# Nanobody changes against a transposase DDE domain-containing protein

The target was Transposase IS204/IS1001/IS1096/IS1165 DDE domain-containing protein.

Target sequence: MKYREFVKWCNERACDGCWGMLEAMICIWVLEEVRKAPFWRREKVWREQYENDVVNQIVEPTNQKIKELCGMRNGGKR

Starting nanobody, numbered sequentially along the chain: QVQLVESGGGLVQAGGSLRLSCTASGYSFSSFIVAWYRQAPGKERELVAAISDEGRIDYADSVKGRFTISRDNTKNTVSLQMDSLKPEDTAVYYCNADDVSSGSRRGADFWGQGTQVTVSS

Computed backbone of the complex, before any changes:
Amino acid sequence: MKYREFVKWCNERACDGCWGMLEAMICIWVLEEVRKAPFWRREKVWREQYENDVVNQIVEPTNQKIKELCGMRNGGKR
Amino acid sequence: QVQLVESGGGLVQAGGSLRLSCTASGYSFSSFIVAWYRQAPGKERELVAAISDEGRIDYADSVKGRFTISRDNTKNTVSLQMDSLKPEDTAVYYCNADDVSSGSRRGADFWGQGTQVTVSS
Repeated sequence: MKYREFVKWCNERACDGCWGMLEAMICIWVLEEVRKAPFWRREKVWREQYENDVVNQIVEPTNQKIKELCGMRNGGKR
Repeated sequence: QVQLVESGGGLVQAGGSLRLSCTASGYSFSSFIVAWYRQAPGKERELVAAISDEGRIDYADSVKGRFTISRDNTKNTVSLQMDSLKPEDTAVYYCNADDVSSGSRRGADFWGQGTQVTVSS
């Protein structure tokens, strides 16, 4: 997951509210920390320091919950 | 595999100019953040200049006012114009490109093989 994709994902979750308060606070803190780096280092800082933990612990679980809700709303099997 | 190709290096007298170019074979640069780094013998690699896909620019303090980075997406080229060259600018210069497009799964970033710049006094 690229840093710019993470920024976009965070904006979408802020708009739809589909994240917990703790997850939102962590994501906002991570965005602010990466932004301290020069623009040409941000993808590297994200990739090396944050990506694995944030994606595995927040992004993927959140996306799975969203997918399950969409599956329930679509109703039918087959 | 994507490989970056640097060109324009060489030997020049102090006060002279060189223009380095960086291209990717078969790959569009329009979605890349591109940076020039340099490494002198016995020193660590250091940033020289960077340009974003949106045209944001940064320079190392040691080259400000002497070097100019530019991007031409129609030629798929990023260039480094180096003016008022000093012996301290002698190094191997590397092009680095990091793809910021959505959904890209191609490695973190790409490096060229480097081009030698030698400034004699």

All structures and outcomes here were computed, and none reflects a measured affinity.

## Trial 1: A50M and S101Y

For A50M with S101Y, the result was a large loss in predicted binding, and the starting nanobody remained the working design. A50 in CDR2 had rested against target F39 and W40, while S101 in CDR3 had only grazed target K2. The variant could not be placed reliably. Methionine may have crowded the aromatic pair, though the bulky tyrosine could also have been responsible.

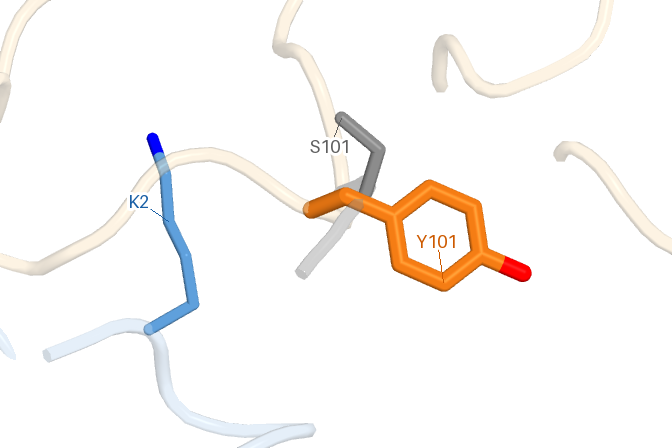
S101Y near target K2, overlaid on the earlier pose, with the old side chain gray, the new one orange and target residues blue. Throughout, dashed lines are the polar contacts of just the one model drawn; the text goes by what most predictions agree on, which may be fewer bonds.

## Trial 2: I33N and D98R

I33N and D98R together weakened predicted binding sharply. I33 in CDR1 had lain against target F39 and W40, and D98 in CDR3 had formed a salt bridge with target R47. No dependable pose emerged. Asparagine is a poor substitute for a hydrocarbon against aromatic rings, and arginine would face a like charge, so either change was a plausible cause.

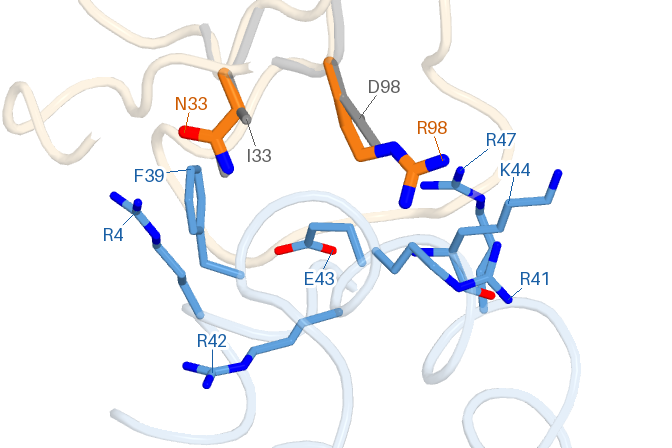
I33N and D98R overlaid on the earlier pose, with target residues including F39 and R47.

## Trial 3: S102H and A108Q

S102H with A108Q, both in CDR3, impaired predicted binding and was dropped. Histidine kept the serine's contact with target E5 and added a hydrogen bond to it. Position 108 just brushed target R47 before and after. These contacts did not explain the loss, and the extra hydrogen bond was no guarantee of improvement.

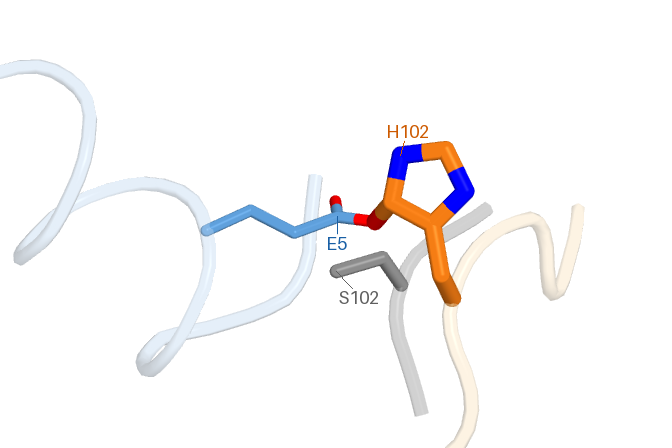
S102H beside target E5.

## Trial 4: I57V and V100W

Modelled binding for I57V with V100W fell far below that of the working design. I57 in CDR2 had scarcely reached target F39, but V100 in CDR3 had nestled against target R4 and E43. The variant had no convincing placement. I suspect tryptophan was too large for the valine's space, although I57V was not tested separately.

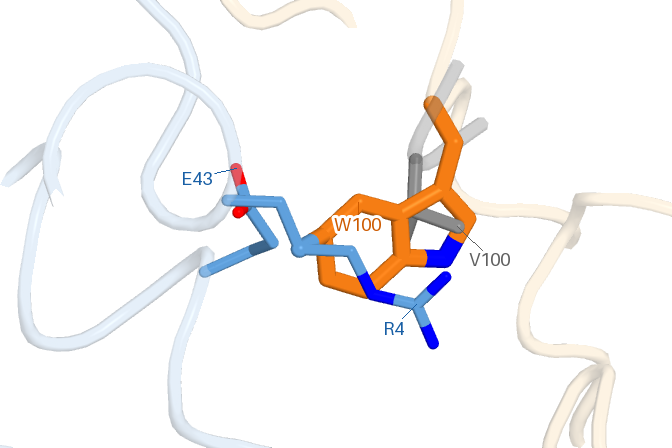
V100W with target R4 and E43.

## Trial 5: S101G and A108Q

S101G and A108Q strengthened predicted binding, and both entered the working design. Their own contacts stayed marginal, 101 with target K2 and 108 with target R47, but binder D98 gained contact with target E43. Glycine allows more backbone conformations and may have let CDR3 settle differently. A108Q had now appeared in both a loss and a gain, so its own contribution was unclear.

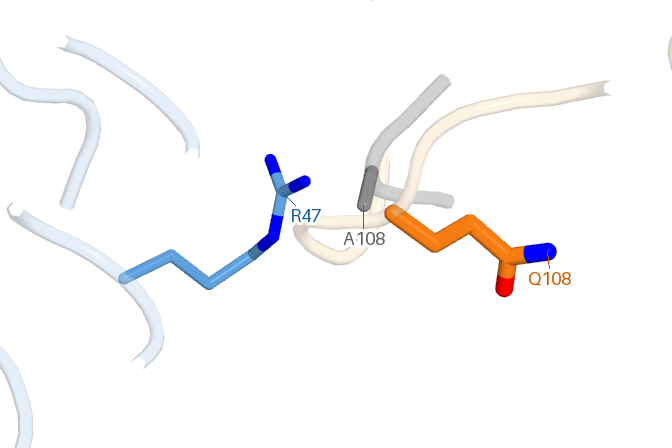
A108Q near target R47.

## Trial 6: A50L and I51V

The CDR2 pair A50L and I51V badly impaired predicted binding and left no reliable pose. A50 had contacted target F39 and W40, whereas I51 had only skimmed F39. Leucine normally suits aromatic neighbours, so this second failure with a larger residue at 50 suggested a shortage of room. Shortening I51 could also have disturbed the loop.

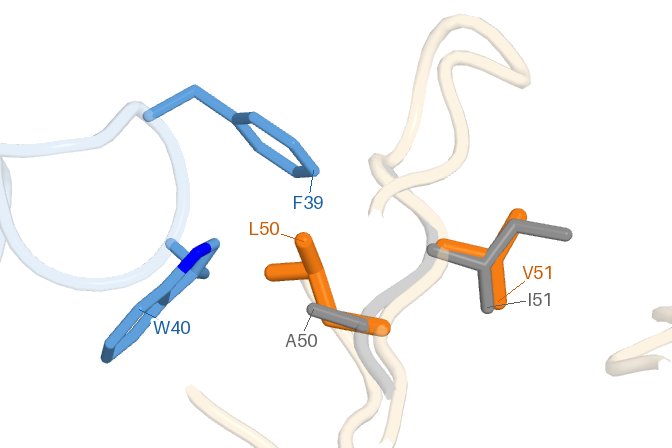
A50L and I51V overlaid on the earlier pose, with target F39 and W40.

## Trial 7: G101H and Q108Y

For G101H with Q108Y, the prediction was a loss relative to the working design. H101 lightly touched target E5 as well as K2. Y108 lay against target R47, which the glutamine had hardly reached, and binder D98 lost its salt bridge to that arginine. Tyrosine can stack with arginine, but here it may have displaced a more useful partner. Losing glycine's flexibility was another possible cost.

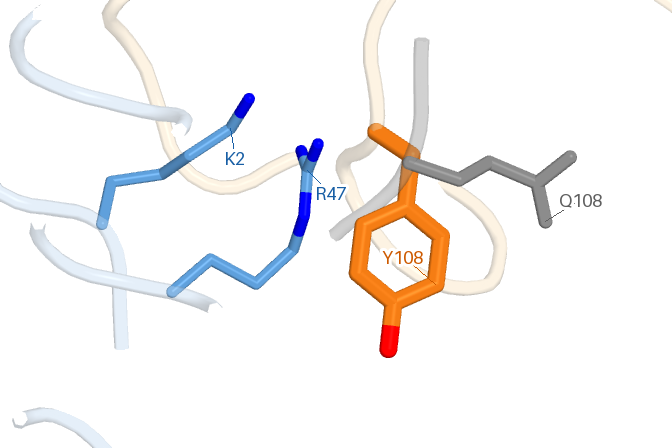
Q108Y with target K2 and R47.

## Trial 8: R56Y and V100E

R56Y and V100E were predicted to weaken binding greatly. R56 in CDR2 had leaned on target F39, close to the like charge of target R42. Tyrosine would remove that repulsion, yet the variant had no trustworthy pose. Glutamate at 100 might pair with target R4 but would also approach target E43, so this spot may have preferred a compact, neutral side chain.

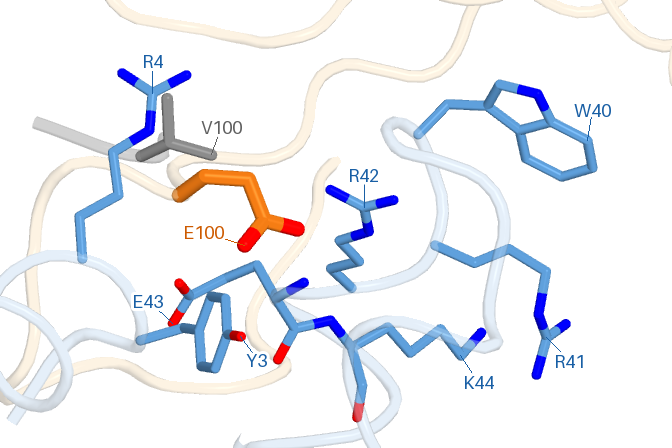
V100E overlaid on the earlier pose, with target residues including R4 and E43.

## Trial 9: A50D and S102N

A50D with S102N severely impaired modelled binding, and the complex could not be resolved with confidence. Aspartate put a charge where alanine had met target F39 and W40, which probably added a cost for shedding water to the extra bulk. Asparagine replaced the serine lying against target E5, and its share of the loss was unknown.

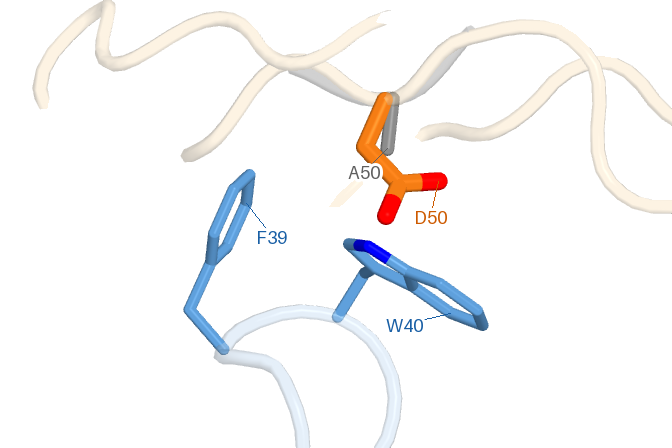
A50D overlaid on the earlier pose, with target F39 and W40.

## Trial 10: D98K and Q108K

The D98K and Q108K variant showed a large predicted loss, with no credible pose. D98 had contacted target E43 and paired with target R47, which Q108 had grazed. The changes removed that acid and put two positive charges near the arginine. Repulsion was a reasonable explanation, consistent with the earlier D98R variant.

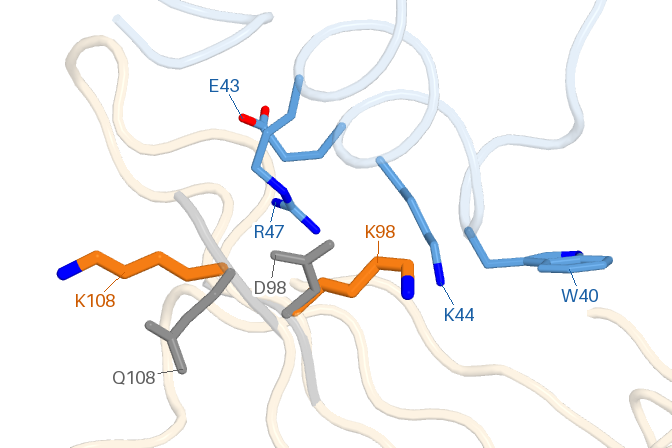
D98K and Q108K overlaid on the earlier pose, with target W40, E43, K44 and R47.

## Trial 11: S52Y and G103S

S52Y and G103S weakened predicted binding by a wide margin, leaving the placement uncertain. S52 in CDR2 had sat against target F39, and the backbone of G103 in CDR3 had hydrogen-bonded to target E5. Tyrosine may not have fitted beside the phenylalanine, or serine may have disfavored a backbone shape that glycine allowed.

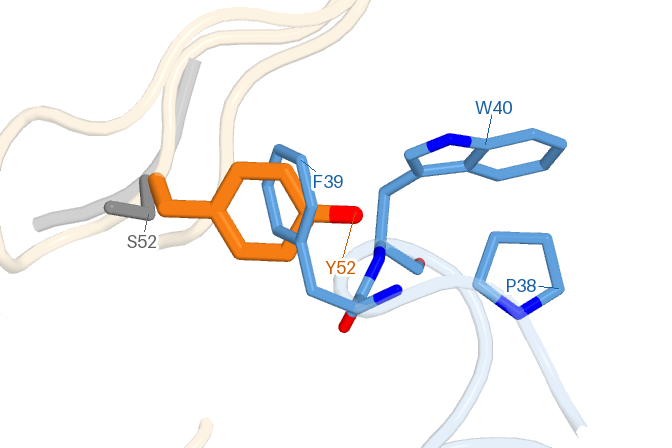
S52Y overlaid on the earlier pose, with target P38, F39 and W40.

## Trial 12: S52N and G107R

S52N with G107R also heavily impaired predicted binding and gave no dependable pose. Even asparagine might have been too large where serine had met target F39. Meanwhile, G107 in CDR3 had been at the fringe of target R47, where arginine would add both bulk and a like charge.

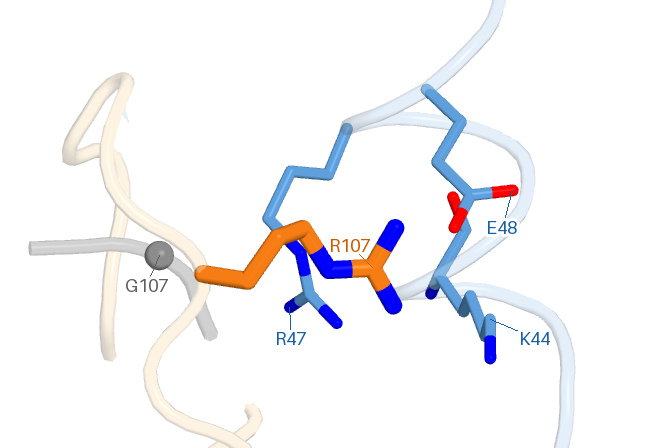
G107R overlaid on the earlier pose, with target K44, R47 and E48.

## Trial 13: D58H and S104Q

For D58H with S104Q, the result was a gain in predicted binding, and both were carried forward. In the working design, D58 in CDR2 had contacted target F39 and hydrogen-bonded to target W40. Histidine gave up that bond and packed against both rings. S104 in CDR3 had lacked a consistent contact, while glutamine brushed target K2 and E5.

Binder A35 also came into contact with W40, and binder D98 lost its contact with target E43. A closer fit around the aromatic pair was a plausible reason for the gain, though neither change was isolated.

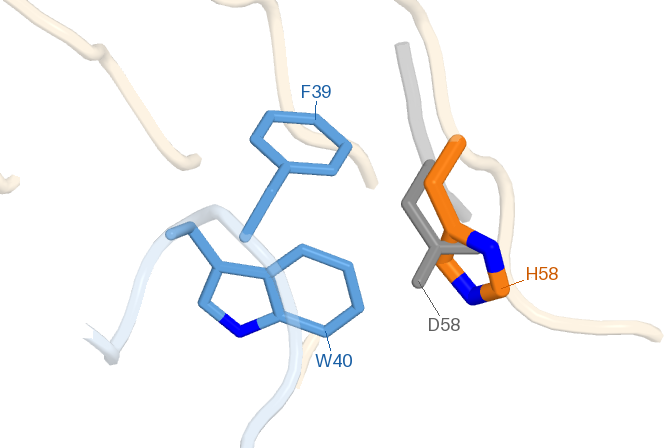
D58H with target F39 and W40.

## Trial 14: I33V and R105S

I33V and R105S strengthened predicted binding and joined the working design. Valine kept the isoleucine's contacts with target F39 and W40 using one carbon fewer. In CDR3, R105 had grazed target M1, and serine grazed target K2 instead. Binder D98 regained contact with target E43, while binder D99 lost its backbone hydrogen bond to K2. The smaller hydrophobe may have fitted better, or removing a positive charge near K2 may have helped.

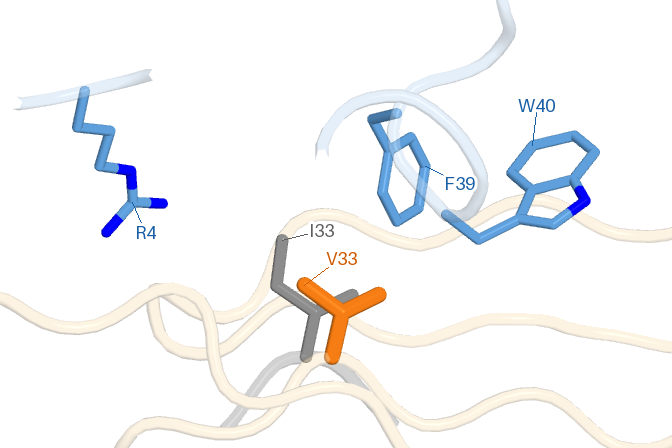
I33V with target R4, F39 and W40.

## Trial 15: V33I and G107S

V33I with G107S greatly impaired predicted binding. The restored isoleucine still met target F39 and W40. Where glycine had scarcely touched target R47, serine hydrogen-bonded to it and contacted target K2. Binder N96 gained a hydrogen bond and D98 a salt bridge, both to target K44, and D99 recovered its backbone bond to K2.

These added contacts did not explain the loss. Isoleucine had served in earlier working designs, so I would suspect strain from replacing glycine, but that remained unproven.

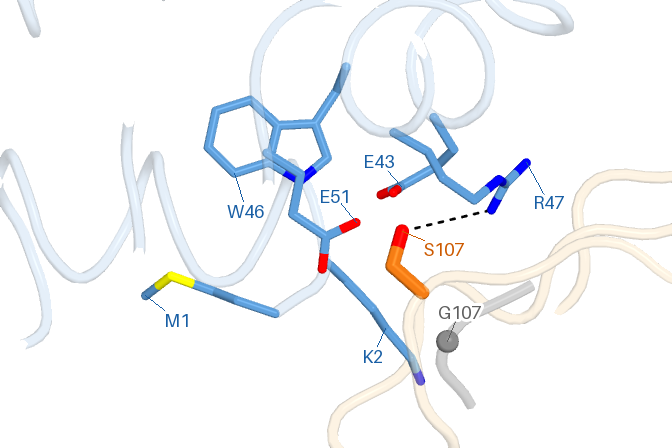
G107S with target residues including K2 and R47, the old binder overlaid on the new pose.

## Trial 16: D99W and S105R

Predicted binding for D99W with S105R was far below that of the working design. D99 in CDR3 had formed a salt bridge with target K2, which tryptophan only brushed. The restored R105 made a backbone hydrogen bond to K2 in place of serine's faint contact. Removing an acid and adding a base near this lysine probably cost more than that bond returned.

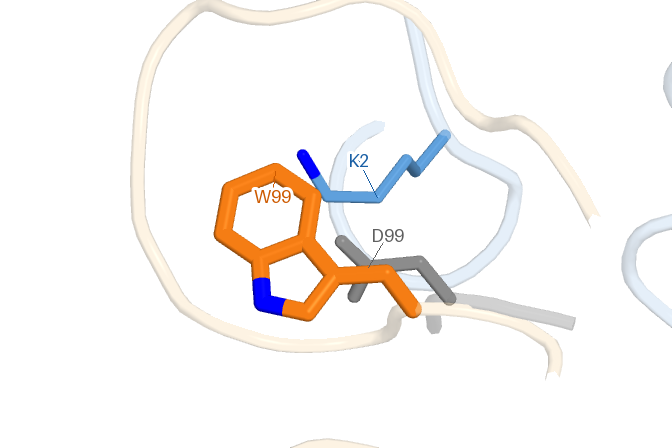
D99W beside target K2.

## Trial 17: A50F and D98W

A50F and D98W weakened predicted binding drastically, and no reliable pose was found. Phenylalanine put a ring where alanine had fitted against target F39 and W40. Tryptophan removed the acid that had contacted target E43 and paired with target R47. Both positions had changed in earlier failures, and either could have accounted for this one.

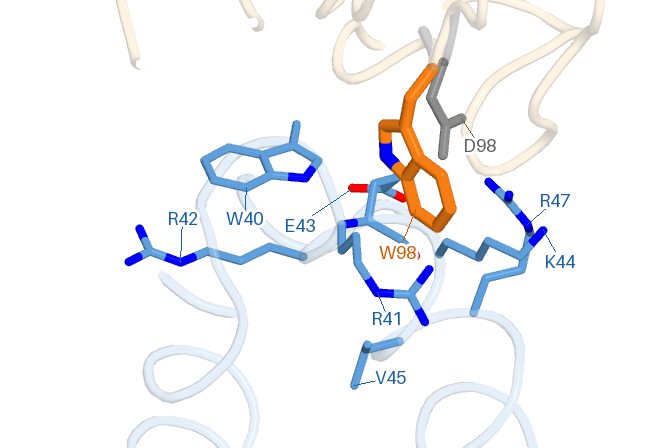
D98W overlaid on the earlier pose, with target residues including E43, K44 and R47.

## What the predictions favor

The best design came from trial 14 and carried I33V, D58H, S101G, S104Q, R105S and A108Q. Its predicted binding was far better than the starting nanobody's, with a confidently modelled interface.

Final sequence: QVQLVESGGGLVQAGGSLRLSCTASGYSFSSFVVAWYRQAPGKERELVAAISDEGRIHYADSVKGRFTISRDNTKNTVSLQMDSLKPEDTAVYYCNADDVGSGQSRGQDFWGQGTQVTVSS

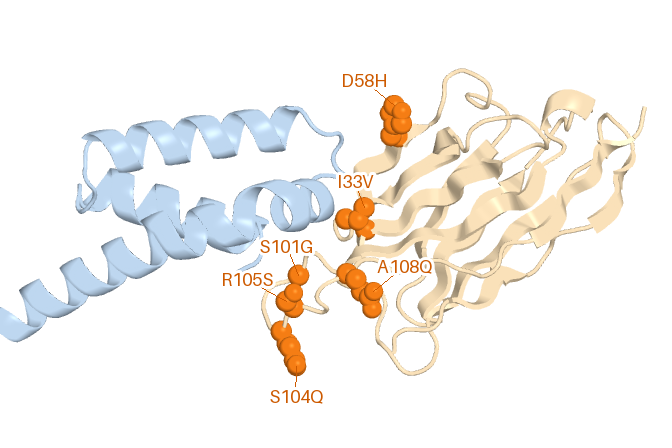
The final complex, with the target pale blue, the binder pale orange and side chains that differ from the start as orange spheres.

The predictions favor a close-fitting, mostly compact surface around target F39 and W40. Binder V33, A50 and H58 met both rings, A35 and framework L47 met W40, and S52 and R56 met F39. Positions 50 and 52 appear to need small side chains, 33 a modest hydrophobe, and 58 accommodates a flat ring.

They also favor acids facing the target's basic residues. Binder D53 paired with target R4, D99 with K2, D98 with R47, and D109 with both K44 and R47. In CDR3, compact, neutral V100 fitted against target R4 and E43, and G101 bonded to target K2 through its backbone.

Every trial changed two residues, so these preferences are inferences. On that evidence, avoid enlarging 50 or 52, putting bulk or an acid at 100, removing the acids at 98 and 99, adding positive charge near target K2 or R47, or replacing the glycines at 101, 103 and 107.